# Designing a minibinder for a Tox-PAAR-like domain-containing protein

The target is a Tox-PAAR-like domain-containing protein from Gammaproteobacteria.

Target sequence: MAAADTSGSNVVINGRTAVHADSGGTLNTVDICKTKRGKKCRAVVYNNVAKSGDTANAAGTVFIEGNPACHKSADFARSKGDEPAKCGGGVRSGTIKQKAEFITASNNVFIEGKPAVRQMDLMVSNNRNTPPMPLMQAGAGKPPEVNLIDSQGVDEGEMPDGSDWDVAGDDLYMTRGRFGRQEA

Starting binder, the first template: MRMQIKKQGGRIFIVVDDDIEKKLKEKGMSEEELEELLRKNGGEVFAEDDDVIVVESTNKEVANLVYDIFR

Predicted starting complex, target first:
């Protein structure tokens, strides 16, 4: 089975794809870290990359495409790019290569009581050493013009209704399968 | 003094690599006074220790203020 990097999540939250280990999310941040230059530790600007493939602390009971779904308390357990900064690490965090965390999330869709996270939610990296940047991953793509009922899945009891501030319709849908909890 | 400016996400980050504590003492300026001066001009201290300060802003002109403080 080949791991395809070409598709985003099959679940859409508020018009943006949900995050999980195979959602293809990449976070690119400015990571200012102290680095040895001669006899001194000097500030150097690095390009830090964290990826959804390193997801940790995601949902225990909710799965998307077979992966635990990310909510606001999930993280990407490590990042890359600042490895030479061993002379003090991040200017705020004192670390290198450390986790990326979400700072924004959905206002109205929750996973295990925590806000769900999505494409373009803001994250910080290397133990909060970086400024916030949006998580980039493939978007939902508009489906062919078809009846939107076909995109709601099979478990109506777990789908929100289609009100303007609810999580139904354009705010939450699945292109295939079913959104929700996976039974233990 | 070494000063770097990096733009990301509609913001700029002004990185000064110098003896920050010494420079502030020479000017008779406390860290609190520095922070307030920056804030009045649209800048915020993103990170600081004895030998590095990072200022974030959406206003490129804050870089001139930072340069004047630490030059």
């Amino acid at each position: 089975m080949a791991a395809a990097d070409t598709s985003g999540s099959n679940v859409v939250i508020n018009g943006r794809t949900a995050v999980h280990a195979d959602s293809g999310g990449t976070l690119n941040t400015v990571d200012i870290c102290k680095t040895k230059r001669g006899k001194k530790c000097r500030a150097v600007v690095y390009n830090n990359v964290a990826k959804s493939g390193d997801t940790a602390n995601a949902a225990g009971t909710v799965f998307i495409e077979g992966n635990p779904a990310c909510h606001k308390s999930a993280d990407f357990a490590r990042s890359k790019g600042d490895e030479p900064a061993k002379c003090g690490g991040g200017v705020r965090s004192g670390t290198i290569k450390q986790k990326a965390e979400f700072i924004t999330a959905s206002n109205n869709v929750f996973i295990e009581g925590k806000p769900a996270v999505r494409q373009m939610d803001l994250m910080v990296s290397n133990n909060r050493n970086t400024p916030p940047m949006p998580l980039m991953q493939a978007g939902a793509g508009k489906p062919p013009e078809v009846n939107l009922i076909d995109s709601q899945g099979v478990d109506e009891g777990e789908m929100p209704d289609g009100s303007d501030w609810d999580v139904a319709g354009d705010d939450l849908y699945m292109t295939r399968g079913r959104f929700g909890r996976q039974e233990a | 003094m070494r000063m770097q400016i990096k733009k990301q996400g509609g913001r700029i980050f002004i990185v000064v690599d110098d003896d920050i504590e010494k420079k502030l003492k020479e000017k008779g300026m406390s860290e609190e006074e520095l922070e307030e001066l920056l804030r009045k001009n649209g800048g915020e201290v993103f990170a600081e220790d004895d030998d590095v300060i990072v200022v974030e802003s959406t206003n490129k002109e804050v870089a001139n203020l930072v340069y004047d403080i630490f030059r």

All structures and binding outcomes here are computed, not measured.

## Trial 1: Q4→M + D17→T + D51→G

What happens when binder Q4, D17 and D51 become methionine, threonine and glycine?

Result: The variant ranks lower and cannot be placed reliably on the target. In the template, Q4 and D17 hydrogen-bond to the backbone of target A43, while D17 and D51 form salt bridges with target R42 and K34. Losing these polar groups probably matters, though no single change can be blamed.

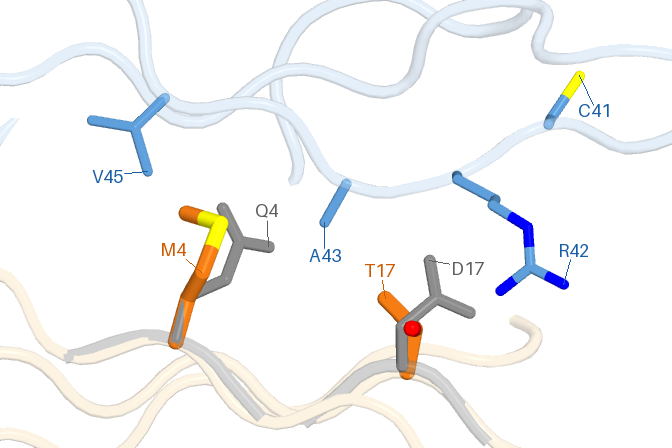
Q4→M and D17→T on the template's pose near target R42, A43 and V45, with old side chains gray, new ones orange and target residues blue. In every panel, a dashed line is a polar contact in that particular model; the description keeps to bonds found in a majority of the models.

## Trial 2: Q4→R + K6→H + V52→L

How does the binder take to new side chains at these three strand positions?

Result: The combination is expected to hurt. Originally Q4 bonds to target A43, V52 rests against that same residue, and K6 lies on target V30 and V45. The variant's pose is too uncertain to show which replacement fits poorly.

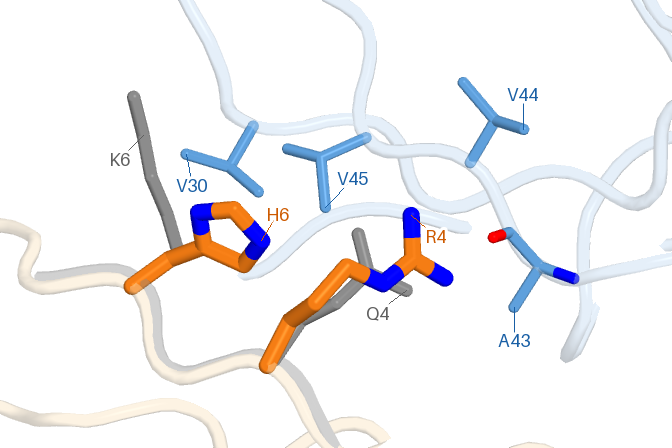
Q4→R and K6→H on the template's pose near target V30, A43 and V45.

## Trial 3: Q4→F + Q8→M + G9→Q

What about greasier side chains on the first strand, with glutamine in the following loop?

Result: It scores about level with the template, which stays. F4 and M8 give up hydrogen bonds to the target backbone, with F4 covering target A43 and V45 and M8 meeting V30, P131 and M133. Q9 also reaches M133, but the pose shifts and binder V15 leaves target I32. Gains and losses may cancel.

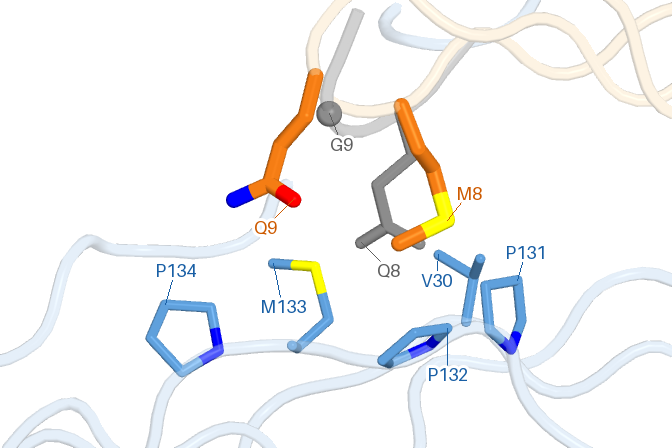
Q8→M and G9→Q near target V30, P131 and M133, with the old binder laid onto the new pose.

## Trial 4: E44→Y

Does it matter whether this third-strand residue is acidic or aromatic?

Result: The tyrosine variant ranks higher and becomes the template. Neither side chain touches the target consistently, so direct contacts do not explain the gain. As the pose adjusts, binder I5 meets target F179 and binder F46 loses its backbone hydrogen bond to target R92.

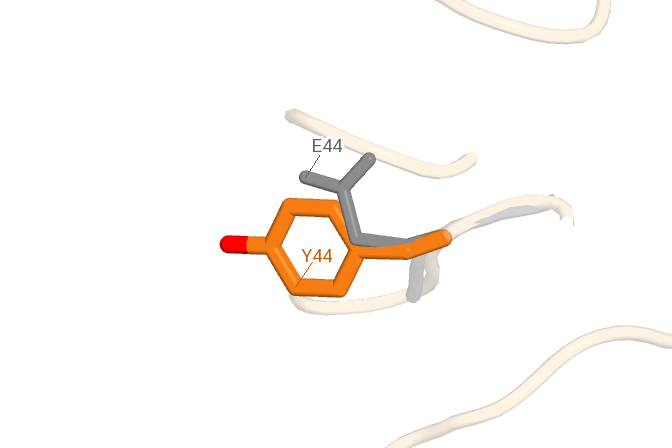
E44→Y, with the old binder laid onto the new pose and no target residue near enough to draw.

## Trial 5: V15→W

What does tryptophan do in place of valine on the second strand?

Result: It scores far below the template, and no dependable pose emerges. V15 sits against target I32, a snug hydrophobic pairing that probably leaves no room for an indole ring.

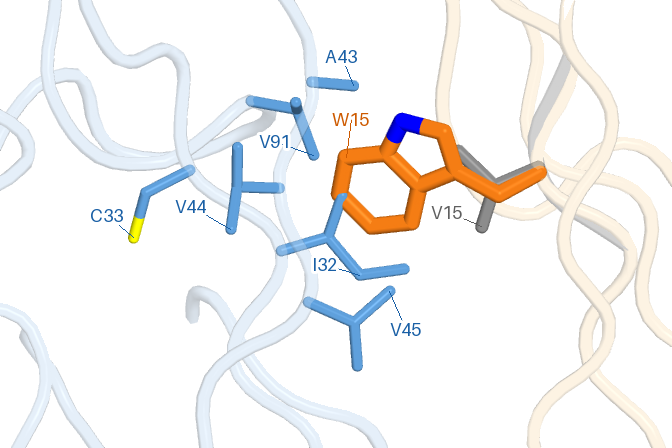
V15→W on the template's pose near target I32, A43 and V45.

## Trial 6: R11→F

Next, how does phenylalanine compare with arginine on that strand?

Result: The variant is predicted to bind more weakly. R11 hydrogen-bonds to the backbone of target P132 and leans on W165, whereas F11 cannot donate that bond and only grazes W165. Binder I5 and A63 also slip off target F179.

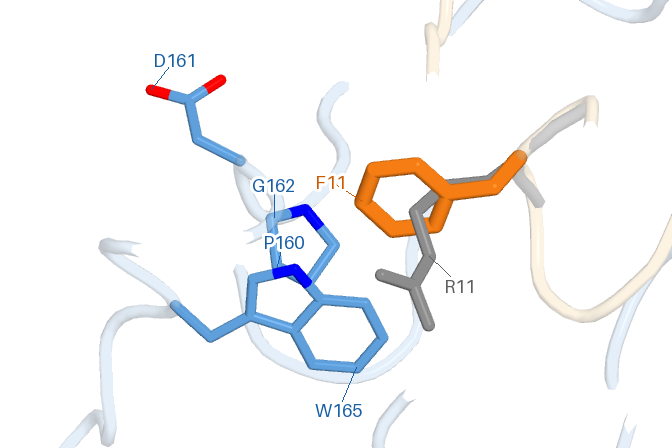
R11→F near target D161 and W165, with the old binder laid onto the new pose.

## Trial 7: I5→V

What follows from trimming one carbon off this first-strand residue?

Result: The ranking is essentially unchanged, so I5 stays. Valine keeps the contact with target F179 and adds M174, while binder F46 picks up target N129. Either branched hydrophobic side chain seems adequate.

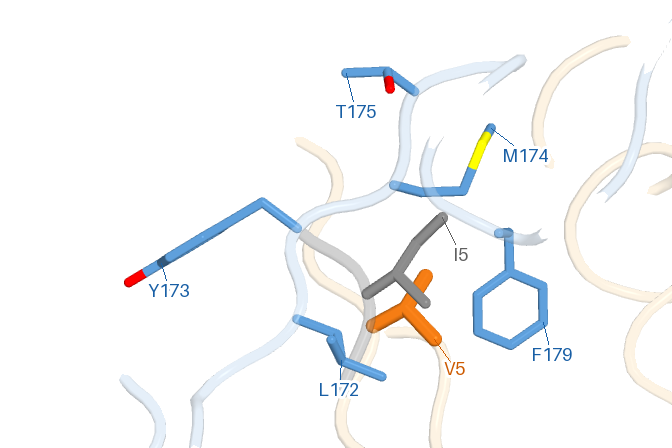
I5→V near target M174 and F179.

## Trial 8: F13→Y

And if this second-strand ring carries a hydroxyl?

Result: The two score about the same, and F13 is kept. Both rings lie against target P131, suggesting that the ring does the work. Binder F46 regains its backbone bond to target R92, without evident benefit.

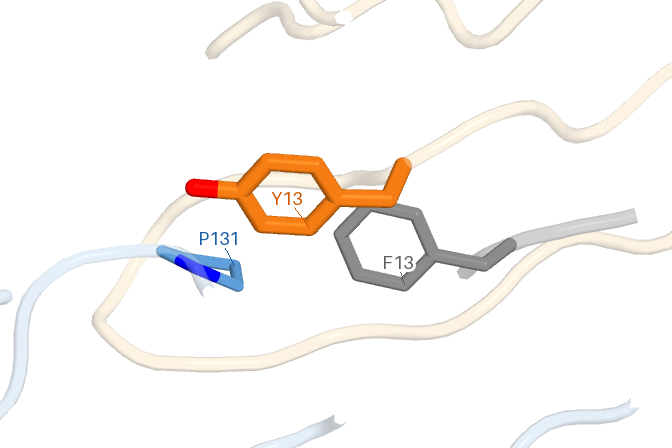
F13→Y beside target P131.

## Trial 9: R11→T

How does a small polar residue fare at position 11?

Result: Threonine is expected to hurt, and the binder's placement becomes uncertain. It can donate a hydrogen bond, but is probably too short to reach the backbone of target P132 as arginine does.

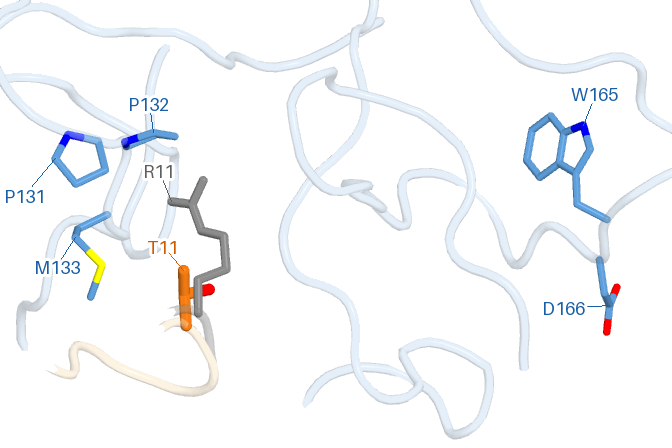
R11→T near target P132, M133 and W165.

## Trial 10: E35→R

What comes of reversing a charge on the binder's second helix?

Result: The variant is predicted to bind much more tightly and is the new template. E35 had no steady partner, whereas R35 forms a salt bridge with target D150 and rests on Q152. A positive charge plausibly suits this acidic stretch.

The pose also moves. Binder Q4 gains target V45, and binder R11 and F13 gain target M133. The contacts with target F179 go, as does binder Q8's bond to the backbone of target V30.

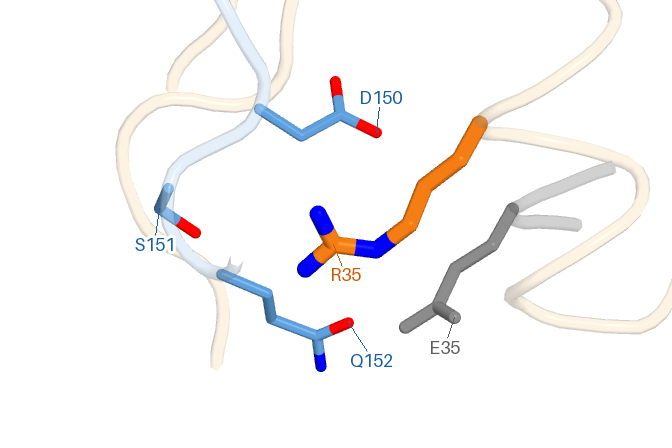
E35→R near target D150, S151 and Q152.

## Trial 11: K6→L

This first-strand lysine lies on two target valines, so how does leucine compare?

Result: It ranks far lower. K6 spans target V30 and V45, but L6 touches only V45. Binder Q4, R11 and F13 lose contacts with target V45, M133 and V30, respectively. Lysine's long, flexible chain may bridge the valines in a way that a shorter residue cannot.

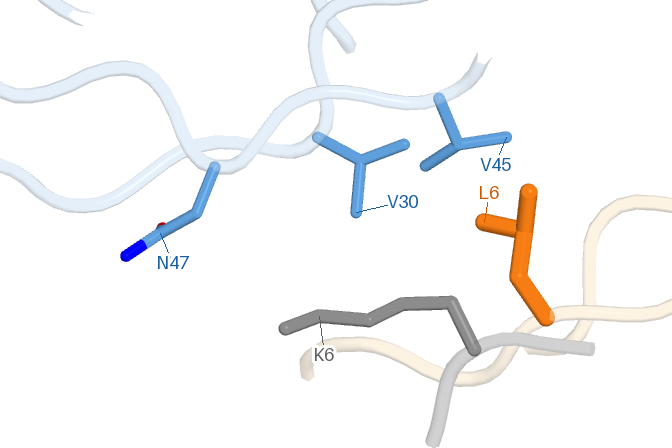
K6→L near target V30, V45 and N47.

## Trial 12: R11→Q

What about glutamine, polar and fairly long, at position 11?

Result: The variant scores far below the template. Here R11 bonds to the backbone of target P132 and touches M133, V146 and L148, while Q11 holds no steady contact. Binder R35 and R39 also lose their salt bridges to target D150. All three replacements tried suggest that this site needs arginine's reach together with its hydrogen-bonding tip.

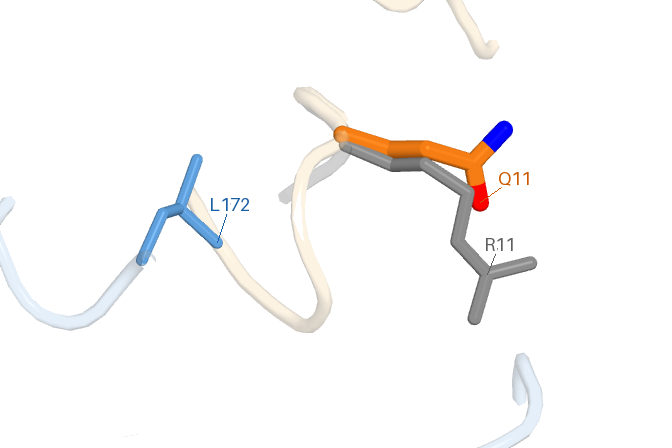
R11→Q near target L172, with the old binder laid onto the new pose.

## Trial 13: Q8→M + Y44→D + F46→Y

How do methionine on the first strand and aspartate and tyrosine on the third work together?

Result: They are expected to hurt badly, and the model finds no trustworthy pose. In the template, Q8 bonds to the backbone of target N28, Y44 now lies on target L148 and I149, and F46 covers target R92, T130 and P131. Aspartate looks ill suited to that hydrophobic pair, but the changes cannot be judged separately here.

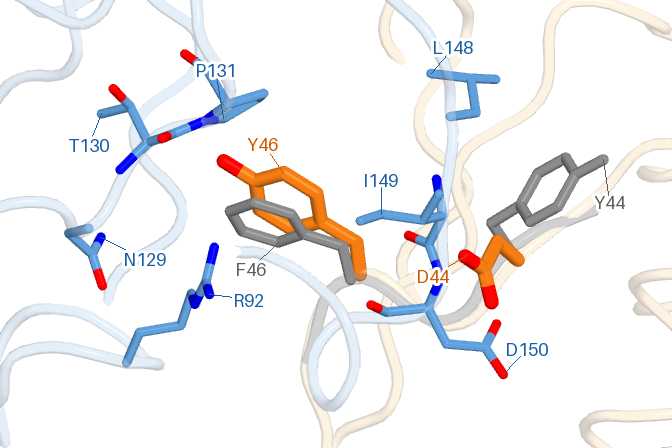
F46→Y and Y44→D on the template's pose near target R92, P131, L148 and I149.

## Trial 14: Y44→E

What happens if position 44 alone returns to glutamate?

Result: The variant is predicted to bind far more weakly. Glutamate keeps neither of tyrosine's contacts with target L148 and I149, and binder Q4, R11 and F13 each lose a contact as the pose shifts. An acid here seems unfavorable, which could also account for the previous trial.

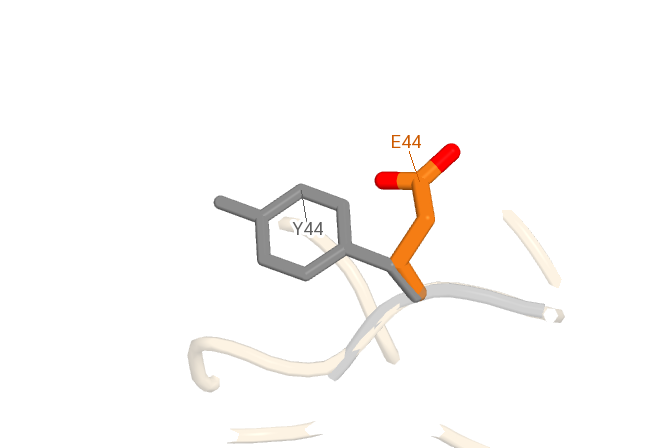
Y44→E, with the old binder laid onto the new pose and no target residue near enough to draw.

## Trial 15: G9→M

What does methionine do in the loop between the first two strands?

Result: This variant ranks higher and takes over as the template. G9 only brushes target M133, while M9 settles against M133 and P134, plausibly burying more nonpolar surface. Binder M3 and Q4 gain target T175 and M174, and binder I5 makes a backbone hydrogen bond with target Y173. Binder R39 loses its salt bridge to target D150, and binder V45 its backbone bond to target S151.

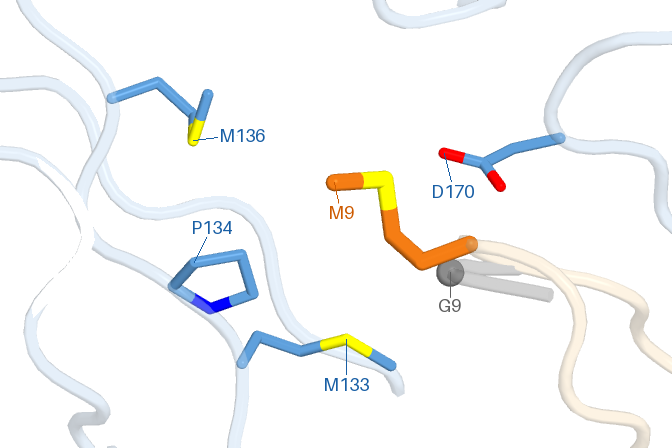
G9→M near target M133, P134 and M136, with the old binder laid onto the new pose.

## Trial 16: I12→L + F46→Y + E48→Y

What is the effect of leucine on the second strand and two tyrosines on the third?

Result: The set scores above the template and is carried forward. Y46 keeps phenylalanine's contacts with target R92, N129, T130 and P131, adds hydrogen bonds to the backbone of N129 and T130, and bonds to R92 through its own backbone. Positions 12 and 48 have no steady target contact before or after. The new hydroxyl is a plausible explanation, but no variant isolates it.

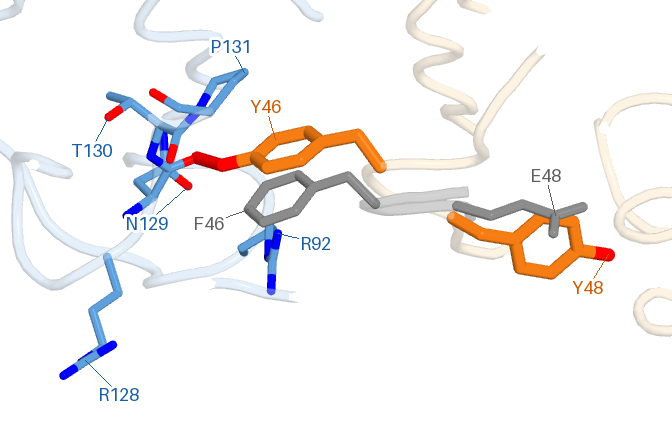
F46→Y and E48→Y near target R92, N129, T130 and P131.

## The final design

The best design carries G9→M + I12→L + E35→R + E44→Y + F46→Y + E48→Y. It ranks far higher than the start, and its interface is predicted with confidence.

Final sequence: MRMQIKKQMGRLFIVVDDDIEKKLKEKGMSEEELRELLRKNGGYVYAYDDDVIVVESTNKEVANLVYDIFR

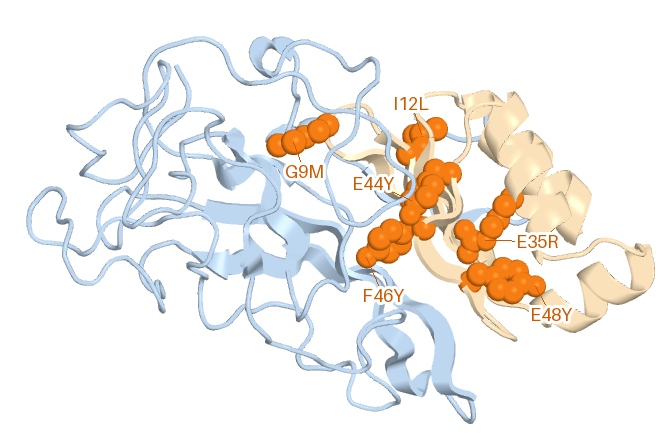
The whole final complex, with the target pale blue, the binder pale orange and side chains that differ from the start as orange spheres.

## What this target wants

The predictions favor binder strands that cover the target's hydrophobic residues while bonding to its exposed backbone. Binder K6 supplies a long chain across target V30 and V45, and compact V15 and V54 meet target I32. Binder Q4 and D17 bond to the backbone of target A43, and Q8 to that of N28. Acids at binder 17, 49 and 51 pair with target R42 and K34.

Around target N129 to M136, the models favor arginine at binder 11, an aromatic ring at 13 and methionine at 9, which finishes against target P134 and M136. Tyrosine fits at 46, though its individual contribution is untested. R35 and Y44 each improve the ranking alone, but neither has a steady contact in the final model, so their structural roles are less certain.

The predictions argue against tryptophan at binder 15, leucine at 6, replacing R11, and acids at 35 or 44. Extra hydrophobic contact or an added hydrogen bond does not by itself ensure a higher rank.